# Fitting a nanobody to dTTP/UTP pyrophosphatase

How can a binder grip a surface that mixes charged side chains, an aromatic ring and the edge of a β-strand? This site on dTTP/UTP pyrophosphatase from Bacillota poses that problem to a nanobody (VHH). Every structure and binding outcome here is computed rather than measured.

Target: MIILASKSPRRRQLLSMMGLDFIVQTADIDETMDKSQTPAHEVAAVSARKAEKIAWEHPDDVIVSADTIVVIDGKILGKPKDEEDAARMLRLLSGRTHTVYTGLTVHADGESKTQVVGTDVTFRELTDAEIAAYIETKEPMDKAGSYGIQGYGSMFVSHLDGDYFCVMGLPVCTLAGMLRSAGVEILGQI

Starting nanobody: QVQLVESGGGVVQPGRSLRLSCAASGSSFELYGMGWYRQAPGKQRELVASINMEDGSTNYADSVKGRFTISRDNSKNTMYLQMNSLKPEDTAVYYCYARYILGYTPELLHLKSYWGQGTQVTVSS

The predicted pose of the binder on its target:
């Protein structure tokens, strides 16, 4: 059985697009990140903790988990606390390139492997009026870095260097390789 | 090579206590977590309790909460399970389980699990 250890509707959609049958099961974990470590280290650790929590109760199942962060100036941008914080983050990203990291974990046969995929995302210059209008849509309020590439926030992205699905939260090309290595059939291939 | 040495199993009357221990050795890799699973005759193996070796956080099966306590001694890479108020339904082979961090890079985190050989716990009147 494949278990997706994520509540994210986008990750559920993307895993379904791969033609896989799965169930969703998550557990509360401490997602706190250690700022003394690199962002890549920490996103991998959080992804692994999500999978491990489920794996302890389901040691014979294939488990997929992920975690996604937005990084600029070496700092991780989380979800905004309020609309003022969202505006601050959007101004910080405006006219600049930031990196989105997704940690991706596959647990199978008593082994858990985590990989980190990074993608550089460039915003065009944003006006204060645009930022205010975007925040009024509510789209940024539940997203790291205060934007979603799939939706209104797509209109801010002028360049993408990497994997679009990494930015959405599930790098399906990398995941397909990891699942095949774990013996899961993808597009009729092992 | 990783070795898990279990001890403390035995035969006891209902309401008594046992203390299991599991010492992990044979690896320079960091322990991620340890735990106890049990398998009763004719049943599937189930998690009893686990402990994260870095932060000490614990998890318990509902059937043992309040009766069993998992603990660690990081200086000896040893995990303990204090089993109080034992019941006949606690009768099982108890397996030590350890997960190690085998590799860590920005692109890869690799965990691998190892099982002990098991120790019998029998609770009978």
């Amino acid at each position: 059985m494949i278990i997706l250890a994520s509540k994210s509707p986008r990750r559920r959609q993307l895993l379904s697009m791969m033609g896989l049958d799965f169930i969703v099961q998550t557990a509360d974990i401490d997602e706190t990140m250690d700022k003394s470590q690199t962002p890549a280290h920490e996103v991998a650790a959080v992804s692994a903790r999500k999978a491990e929590k489920i794996a302890w109760e389901h040691p014979d199942d294939v488990i997929v988990s992920a975690d996604t962060i937005v990084v600029i100036d070496g700092k991780i941008l989380g979800k905004p606390k309020d609309e003022e914080d969202a505006a601050r983050m959007l101004r910080l990203l405006s006219g600049r390139t930031h990196t989105v990291y997704t940690g991706l974990t596959v647990h199978a046969d008593g082994e858990s492997k985590t990989q980190v995929v990074g993608t550089d995302v460039t915003f065009r210059e944003l006006t204060d009026a645009e930022i205010a209008a975007y925040i009024e849509t509510k789209e940024p309020m539940d997203k790291a870095g205060s934007y979603g590439i799939q939706g209104y926030g797509s209109m801010f992205v002028s360049h993408l260097d990497g994997d679009y699905f990494c930015v959405m939260g599930l790098p399906v090309c990398t995941l397909a390789g990891m699942l095949r290595s774990a013996g899961v059939e993808i597009l009729g291939q092992i | 090579q990783v070795q898990l040495v279990e001890s403390g199993g035995g035969v006891v009357q209902p309401g008594r206590s046992l203390r299991l221990s599991c010492a992990a050795s044979g690896s320079s890799f960091e322990l991620y977590g340890m735990g106890w699973y049990r398998q009763a005759p004719g049943k599937q193996r189930e998690l009893v309790a686990s402990i994260n070796m870095e932060d000490g956080s614990t998890n318990y099966a509902d059937s043992v909460k309040g009766r069993f306590t998992i603990s660690r001694d990081n200086s000896k890479n040893t995990m303990y399970l204090q089993m109080n108020s034992l019941k006949p339904e606690d009768t099982a082979v108890y397996y030590c389980y350890a997960r190690y961090i085998l590799g860590y890079t920005p692109e890869l985190l690799h965990l691998k699990s190892y099982w002990g050989q098991g120790t019998q716990v029998t609770v009978s009147s």

Numbering is sequential along each chain and follows no antibody scheme. Each step edits the best design so far and is compared with it; only predicted improvements carry forward.

## Step 1

Y32M/S113N: keep or toss, binding-wise?

Result: Toss; predicted binding worsens. Binder Tyr32 in CDR1 rests against target Glu52, while binder Ser113 in CDR3 hydrogen-bonds to the backbone of target Gly110. The variant cannot be placed reliably, and either edit could be responsible.

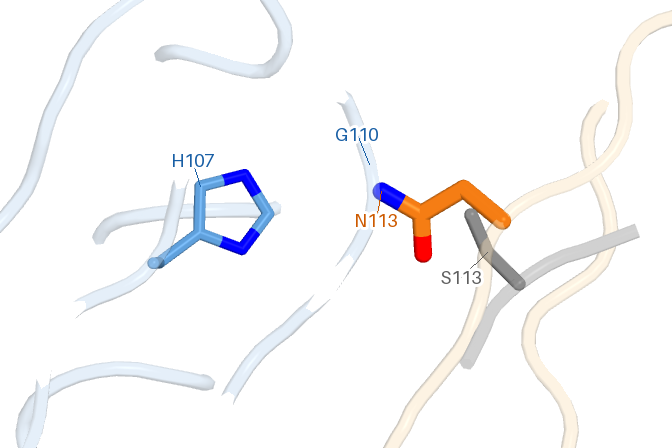
S113N near target His107 and Gly110, with the old side chain gray, the new one orange and target residues blue. Dashes in these pictures mark polar contacts in a single prediction; some don't hold up in repeat predictions, and the text doesn't count them.

## Step 2

Would R99Y/L111P be expected to raise or lower binding?

Result: Lower it, most likely. In CDR3, binder Arg99 forms a salt bridge with target Glu52, and binder Leu111 pairs its backbone with target Ser112. Tyrosine lacks the charge and proline lacks a backbone NH, so either might explain the uncertain pose.

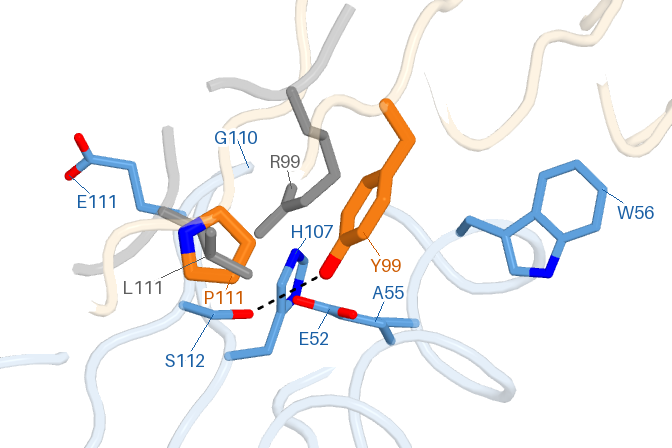
R99Y/L111P near target Glu52, Trp56 and Ser112.

## Step 3

Does the R99P variant gain or lose predicted affinity?

Result: It loses affinity in the model, which finds no dependable placement. Binder Arg99 both pairs with target Glu52 and lies against target Trp56. Proline probably lacks the charge and reach to do either.

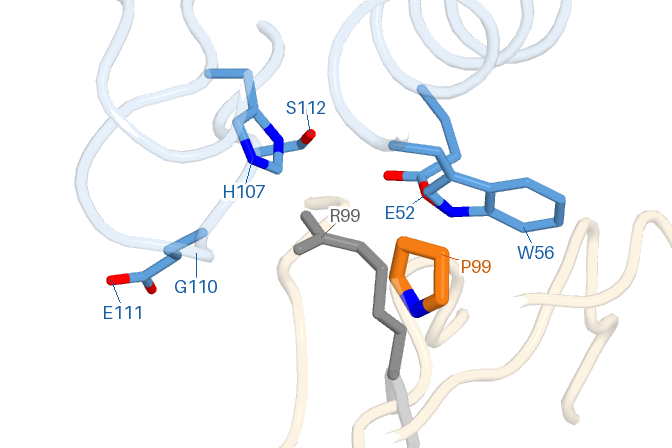
R99P near target Glu52 and Trp56.

## Step 4

Does G35L compromise predicted binding?

Result: Yes, it is predicted to, and the pose becomes uncertain. Binder Gly35 in CDR1 only grazes target Trp56, which binder Tyr37, Leu47, Ser50 and Tyr97 surround. Leucine may fill space that the ring needs.

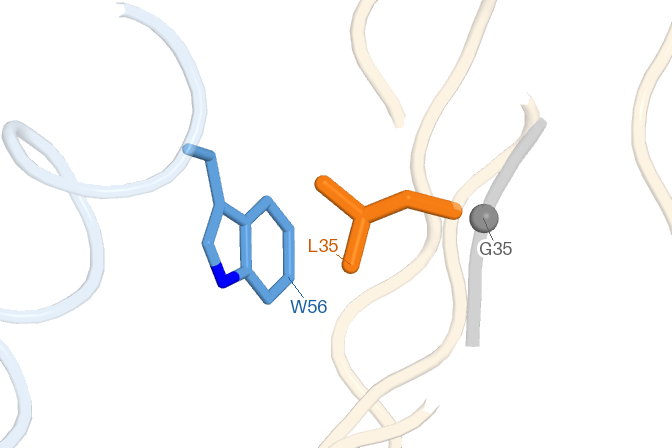
G35L beside target Trp56.

## Step 5

What does H110Y/S113Y do to binding?

Result: It impairs predicted binding. Binder His110 in CDR3 hydrogen-bonds to target Glu111 and touches target Lys113, while binder Ser113 sits against target Gly110. No clear pose emerges; either larger ring might disturb this close fit.

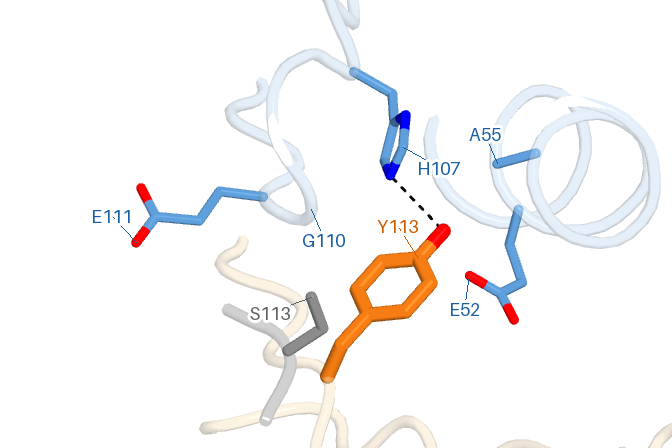
S113Y near target His107, Gly110 and Glu111.

## Step 6

Y97E/L108R: keep or toss?

Result: Toss; modelled binding worsens and the placement is unreliable. In CDR3, binder Tyr97 lies against target Trp56, whereas binder Leu108 merely brushes target Thr114 and Gln115. Trading aromatic packing for a carboxylate is a plausible cost, but neither edit is tested alone.

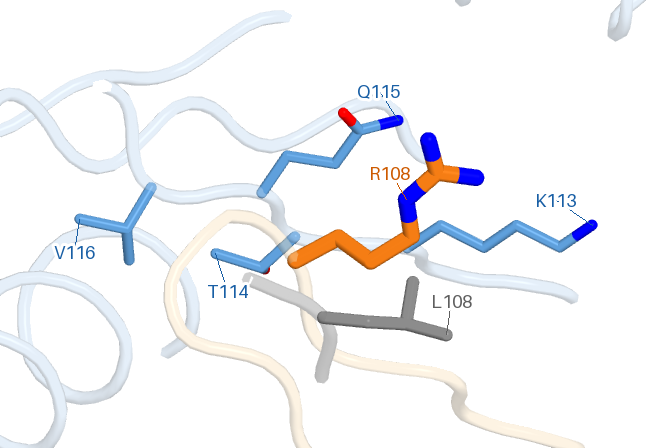
L108R, laid onto the earlier design's pose, near target Thr114 and Gln115.

## Step 7

Would L111I/K112R be expected to raise or lower binding?

Result: Raise it, most likely, so both edits carry forward. Binder Ile111 keeps leucine's contact with target Glu52 and its backbone bond to target Ser112, though it no longer packs against that serine. Binder Arg112 preserves lysine's salt bridge with target Glu111. Elsewhere, binder Glu54 gains a salt bridge with target Arg49. This step cannot apportion the credit.

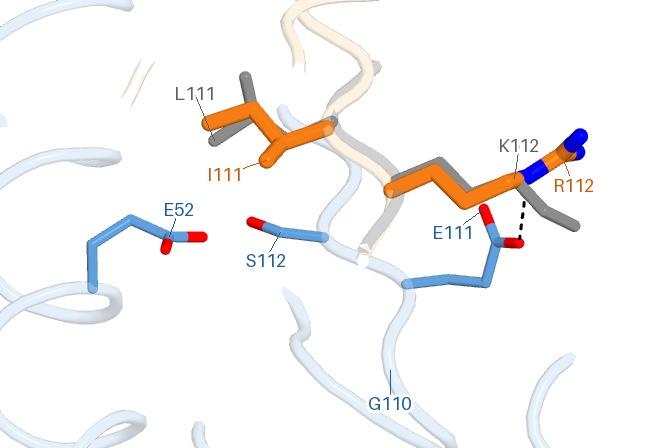
L111I/K112R near target Glu52, Glu111 and Ser112.

## Step 8

Does the Y104I variant gain or lose predicted affinity?

Result: It is expected to lose affinity. Binder Tyr104 in CDR3 leans on target His41 and hydrogen-bonds to its backbone. Isoleucine has neither ring nor hydroxyl, which may be why no convincing pose remains.

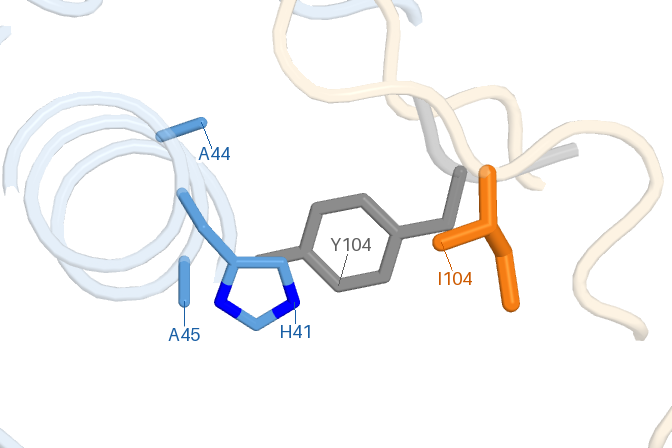
Y104I near target His41, Ala44 and Ala45.

## Step 9

Does S50K/L109D compromise predicted binding?

Result: Yes, severely, and the model cannot settle on a pose. Binder Ser50 in CDR2 touches target Trp56. Binder Leu109 in CDR3 covers target Ala48 and pairs its backbone with target Thr114. Both edits put charge against largely nonpolar surfaces, and either could be costly.

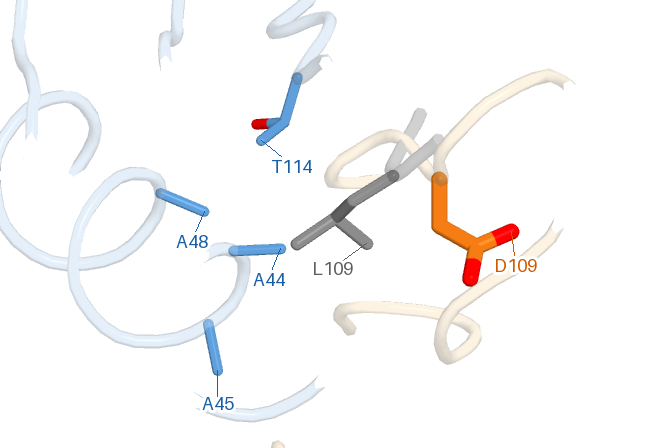
L109D near target Ala44, Ala48 and Thr114.

## Step 10

What does Y32Q do to binding?

Result: It leaves predicted binding about unchanged, so tyrosine stays. Binder Gln32 only skims target Glu52 and Trp56, where tyrosine packs against Glu52. Binder Trp115 gains contact with target Pro59, while binder Glu54 loses its salt bridge and binder His110 its hydrogen bond. The ring at position 32 appears dispensable.

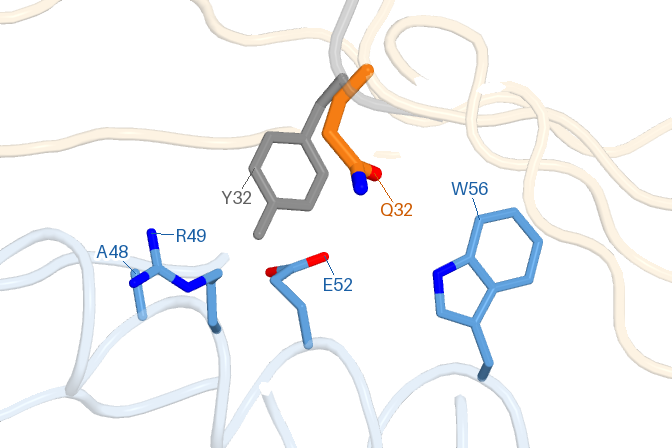
Y32Q near target Glu52 and Trp56.

## Step 11

E54Y: keep or toss?

Result: Keep; predicted binding improves. Binder Glu54 in CDR2 forms a salt bridge with target Arg49, and tyrosine packs against that arginine instead. An aromatic face can suit arginine's flat, charged end, and may be worth more here than an ion pair competing with water.

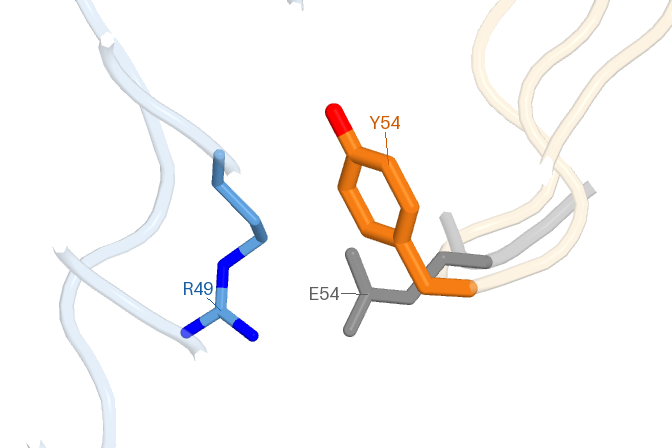
E54Y beside target Arg49.

## Step 12

Would R99K/I111P be expected to raise or lower binding?

Result: Lower it, most likely by a wide margin, with no trustworthy pose. Lysine keeps binder Arg99's charge but lacks its flat guanidinium group for engaging target Glu52 and Trp56. Proline may disrupt binder Ile111's backbone pairing with target Ser112. Lysine's own effect remains unknown.

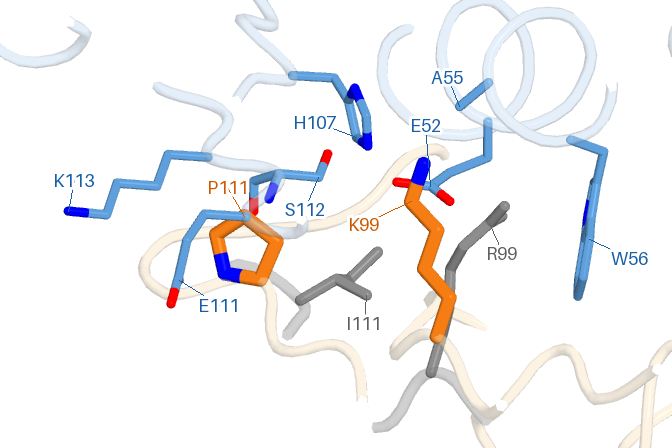
R99K/I111P, laid onto the earlier design's pose, near target Glu52, Trp56 and Ser112.

## Step 13

Does the R99E variant gain or lose predicted affinity?

Result: It loses a great deal of computed affinity and cannot be positioned with confidence. Replacing binder Arg99 with glutamate probably turns attraction to target Glu52 into repulsion, while weakening the packing against target Trp56.

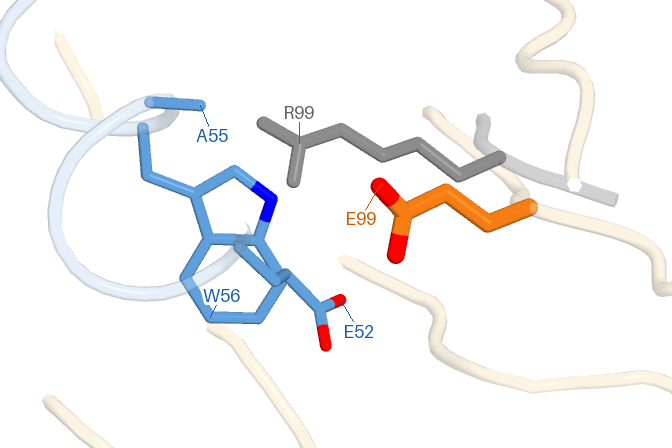
R99E near target Glu52, Ala55 and Trp56.

## Step 14

Does I111H compromise predicted binding?

Result: Yes, the predicted loss is large, and the pose is unresolved. Binder Ile111 touches target Glu52 and pairs with the backbone of target Ser112. Histidine could still make that backbone bond, so its flat, polar ring probably fits poorly where aliphatic side chains are accepted.

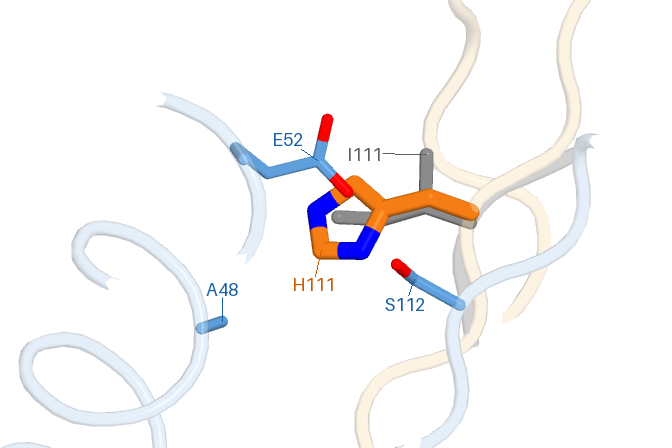
I111H near target Ala48, Glu52 and Ser112.

## Step 15

What does N52D do to binding?

Result: It greatly enhances predicted binding and carries forward. Binder Asn52 in CDR2 hydrogen-bonds to target Trp56. Aspartate keeps that bond, packs against the tryptophan and adds a salt bridge with target Lys53. Binder Arg99 also gains a hydrogen bond to target Glu52's backbone, and binder Leu109 meets target Ala44, although binder Ser113 stops packing against target Gly110. Adding complementary charge with almost no change in shape probably drives the gain.

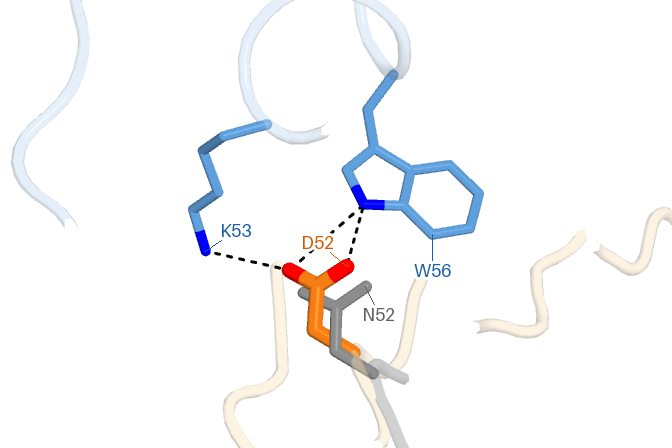
N52D near target Lys53 and Trp56.

## Step 16

I111L: keep or toss?

Result: Toss; predicted binding worsens. Binder Leu111 keeps the backbone bond to target Ser112 and adds packing against target Glu52 and Ser112. Binder Ser113 regains its packing on target Gly110, but binder Leu109 leaves target Ala44. These contacts do not clearly explain the loss; β-branched isoleucine may better favor an extended backbone.

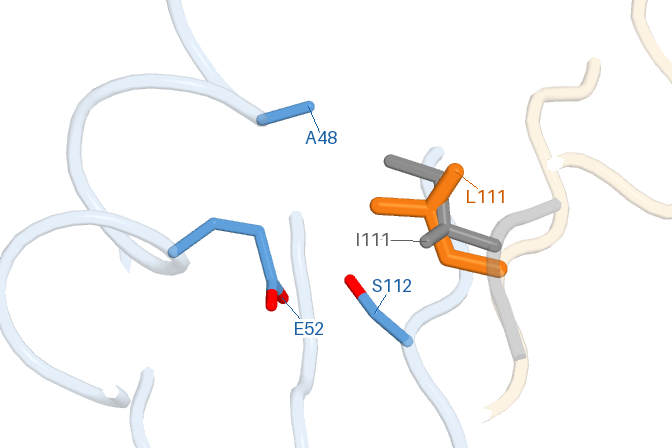
I111L near target Ala48, Glu52 and Ser112.

## Step 17

Would I51M/L108D be expected to raise or lower binding?

Result: Neither; it would likely change little, and both edits are dropped. At binder position 51 in CDR2, both side chains hardly reach target Trp56. Binder Asp108 gives up leucine's packing on target Gln115 and only grazes it and target Thr114. Both positions seem peripheral.

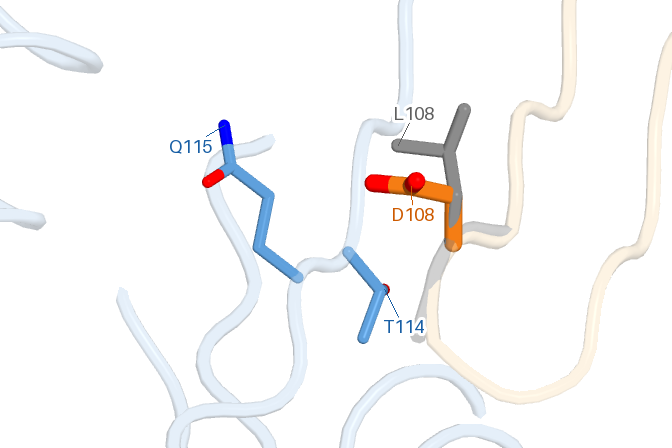
I51M/L108D, showing L108D near target Thr114 and Gln115.

## Step 18

Does the R112K variant gain or lose predicted affinity?

Result: Neither; modelled affinity is roughly conserved, and arginine stays. Either residue at binder position 112 packs against target Glu111 and forms a salt bridge with it. Together with step 16, this suggests that L111I supplies the gain in step 7.

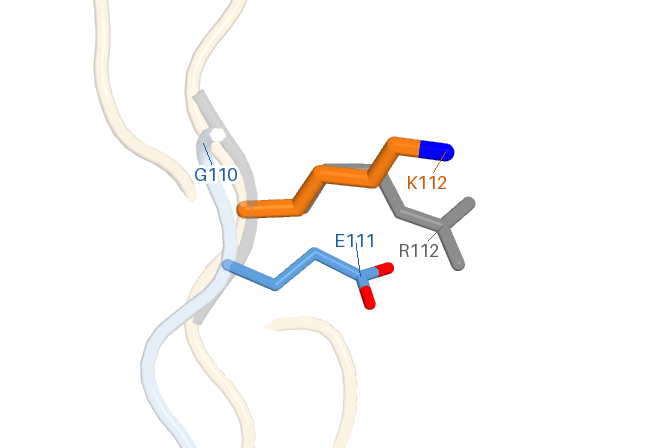
R112K near target Gly110 and Glu111.

## What this target wants

The best design overall comes from step 15 and carries N52D/E54Y/L111I/K112R. It has a confidently modelled interface and is predicted to bind far better than the start.

Final nanobody: QVQLVESGGGVVQPGRSLRLSCAASGSSFELYGMGWYRQAPGKQRELVASIDMYDGSTNYADSVKGRFTISRDNSKNTMYLQMNSLKPEDTAVYYCYARYILGYTPELLHIRSYWGQGTQVTVSS

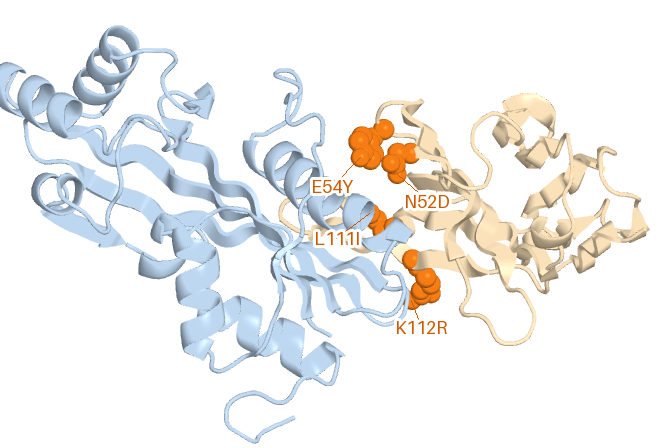
The final complex, with the target pale blue, the binder pale orange and side chains that differ from the start as orange spheres.

On the target's helical face, the predictions favor surrounding Trp56 with binder Tyr37, Leu47, Ser50 and Tyr97, while leaving binder Gly35 small. They favor binder Arg99 against target Glu52, binder Asp52 against target Lys53, binder Tyr54 on target Arg49 and binder Tyr104 on target His41.

Along the target's strand, they favor an extended CDR3 whose backbone bonds to target Gly110, Ser112, Thr114 and Val116. Binder position 111 does best with isoleucine, while position 112 accepts either arginine or lysine opposite target Glu111. Binder positions 32, 51 and 108 tolerate at least some change.

The predictions argue against bulk at binder position 35, proline or glutamate at 99, isoleucine at 104 and histidine at 111. Proline at 111, charges at 50, 97 or 109 and larger residues at 110 or 113 also look risky, though these appear only alongside other edits.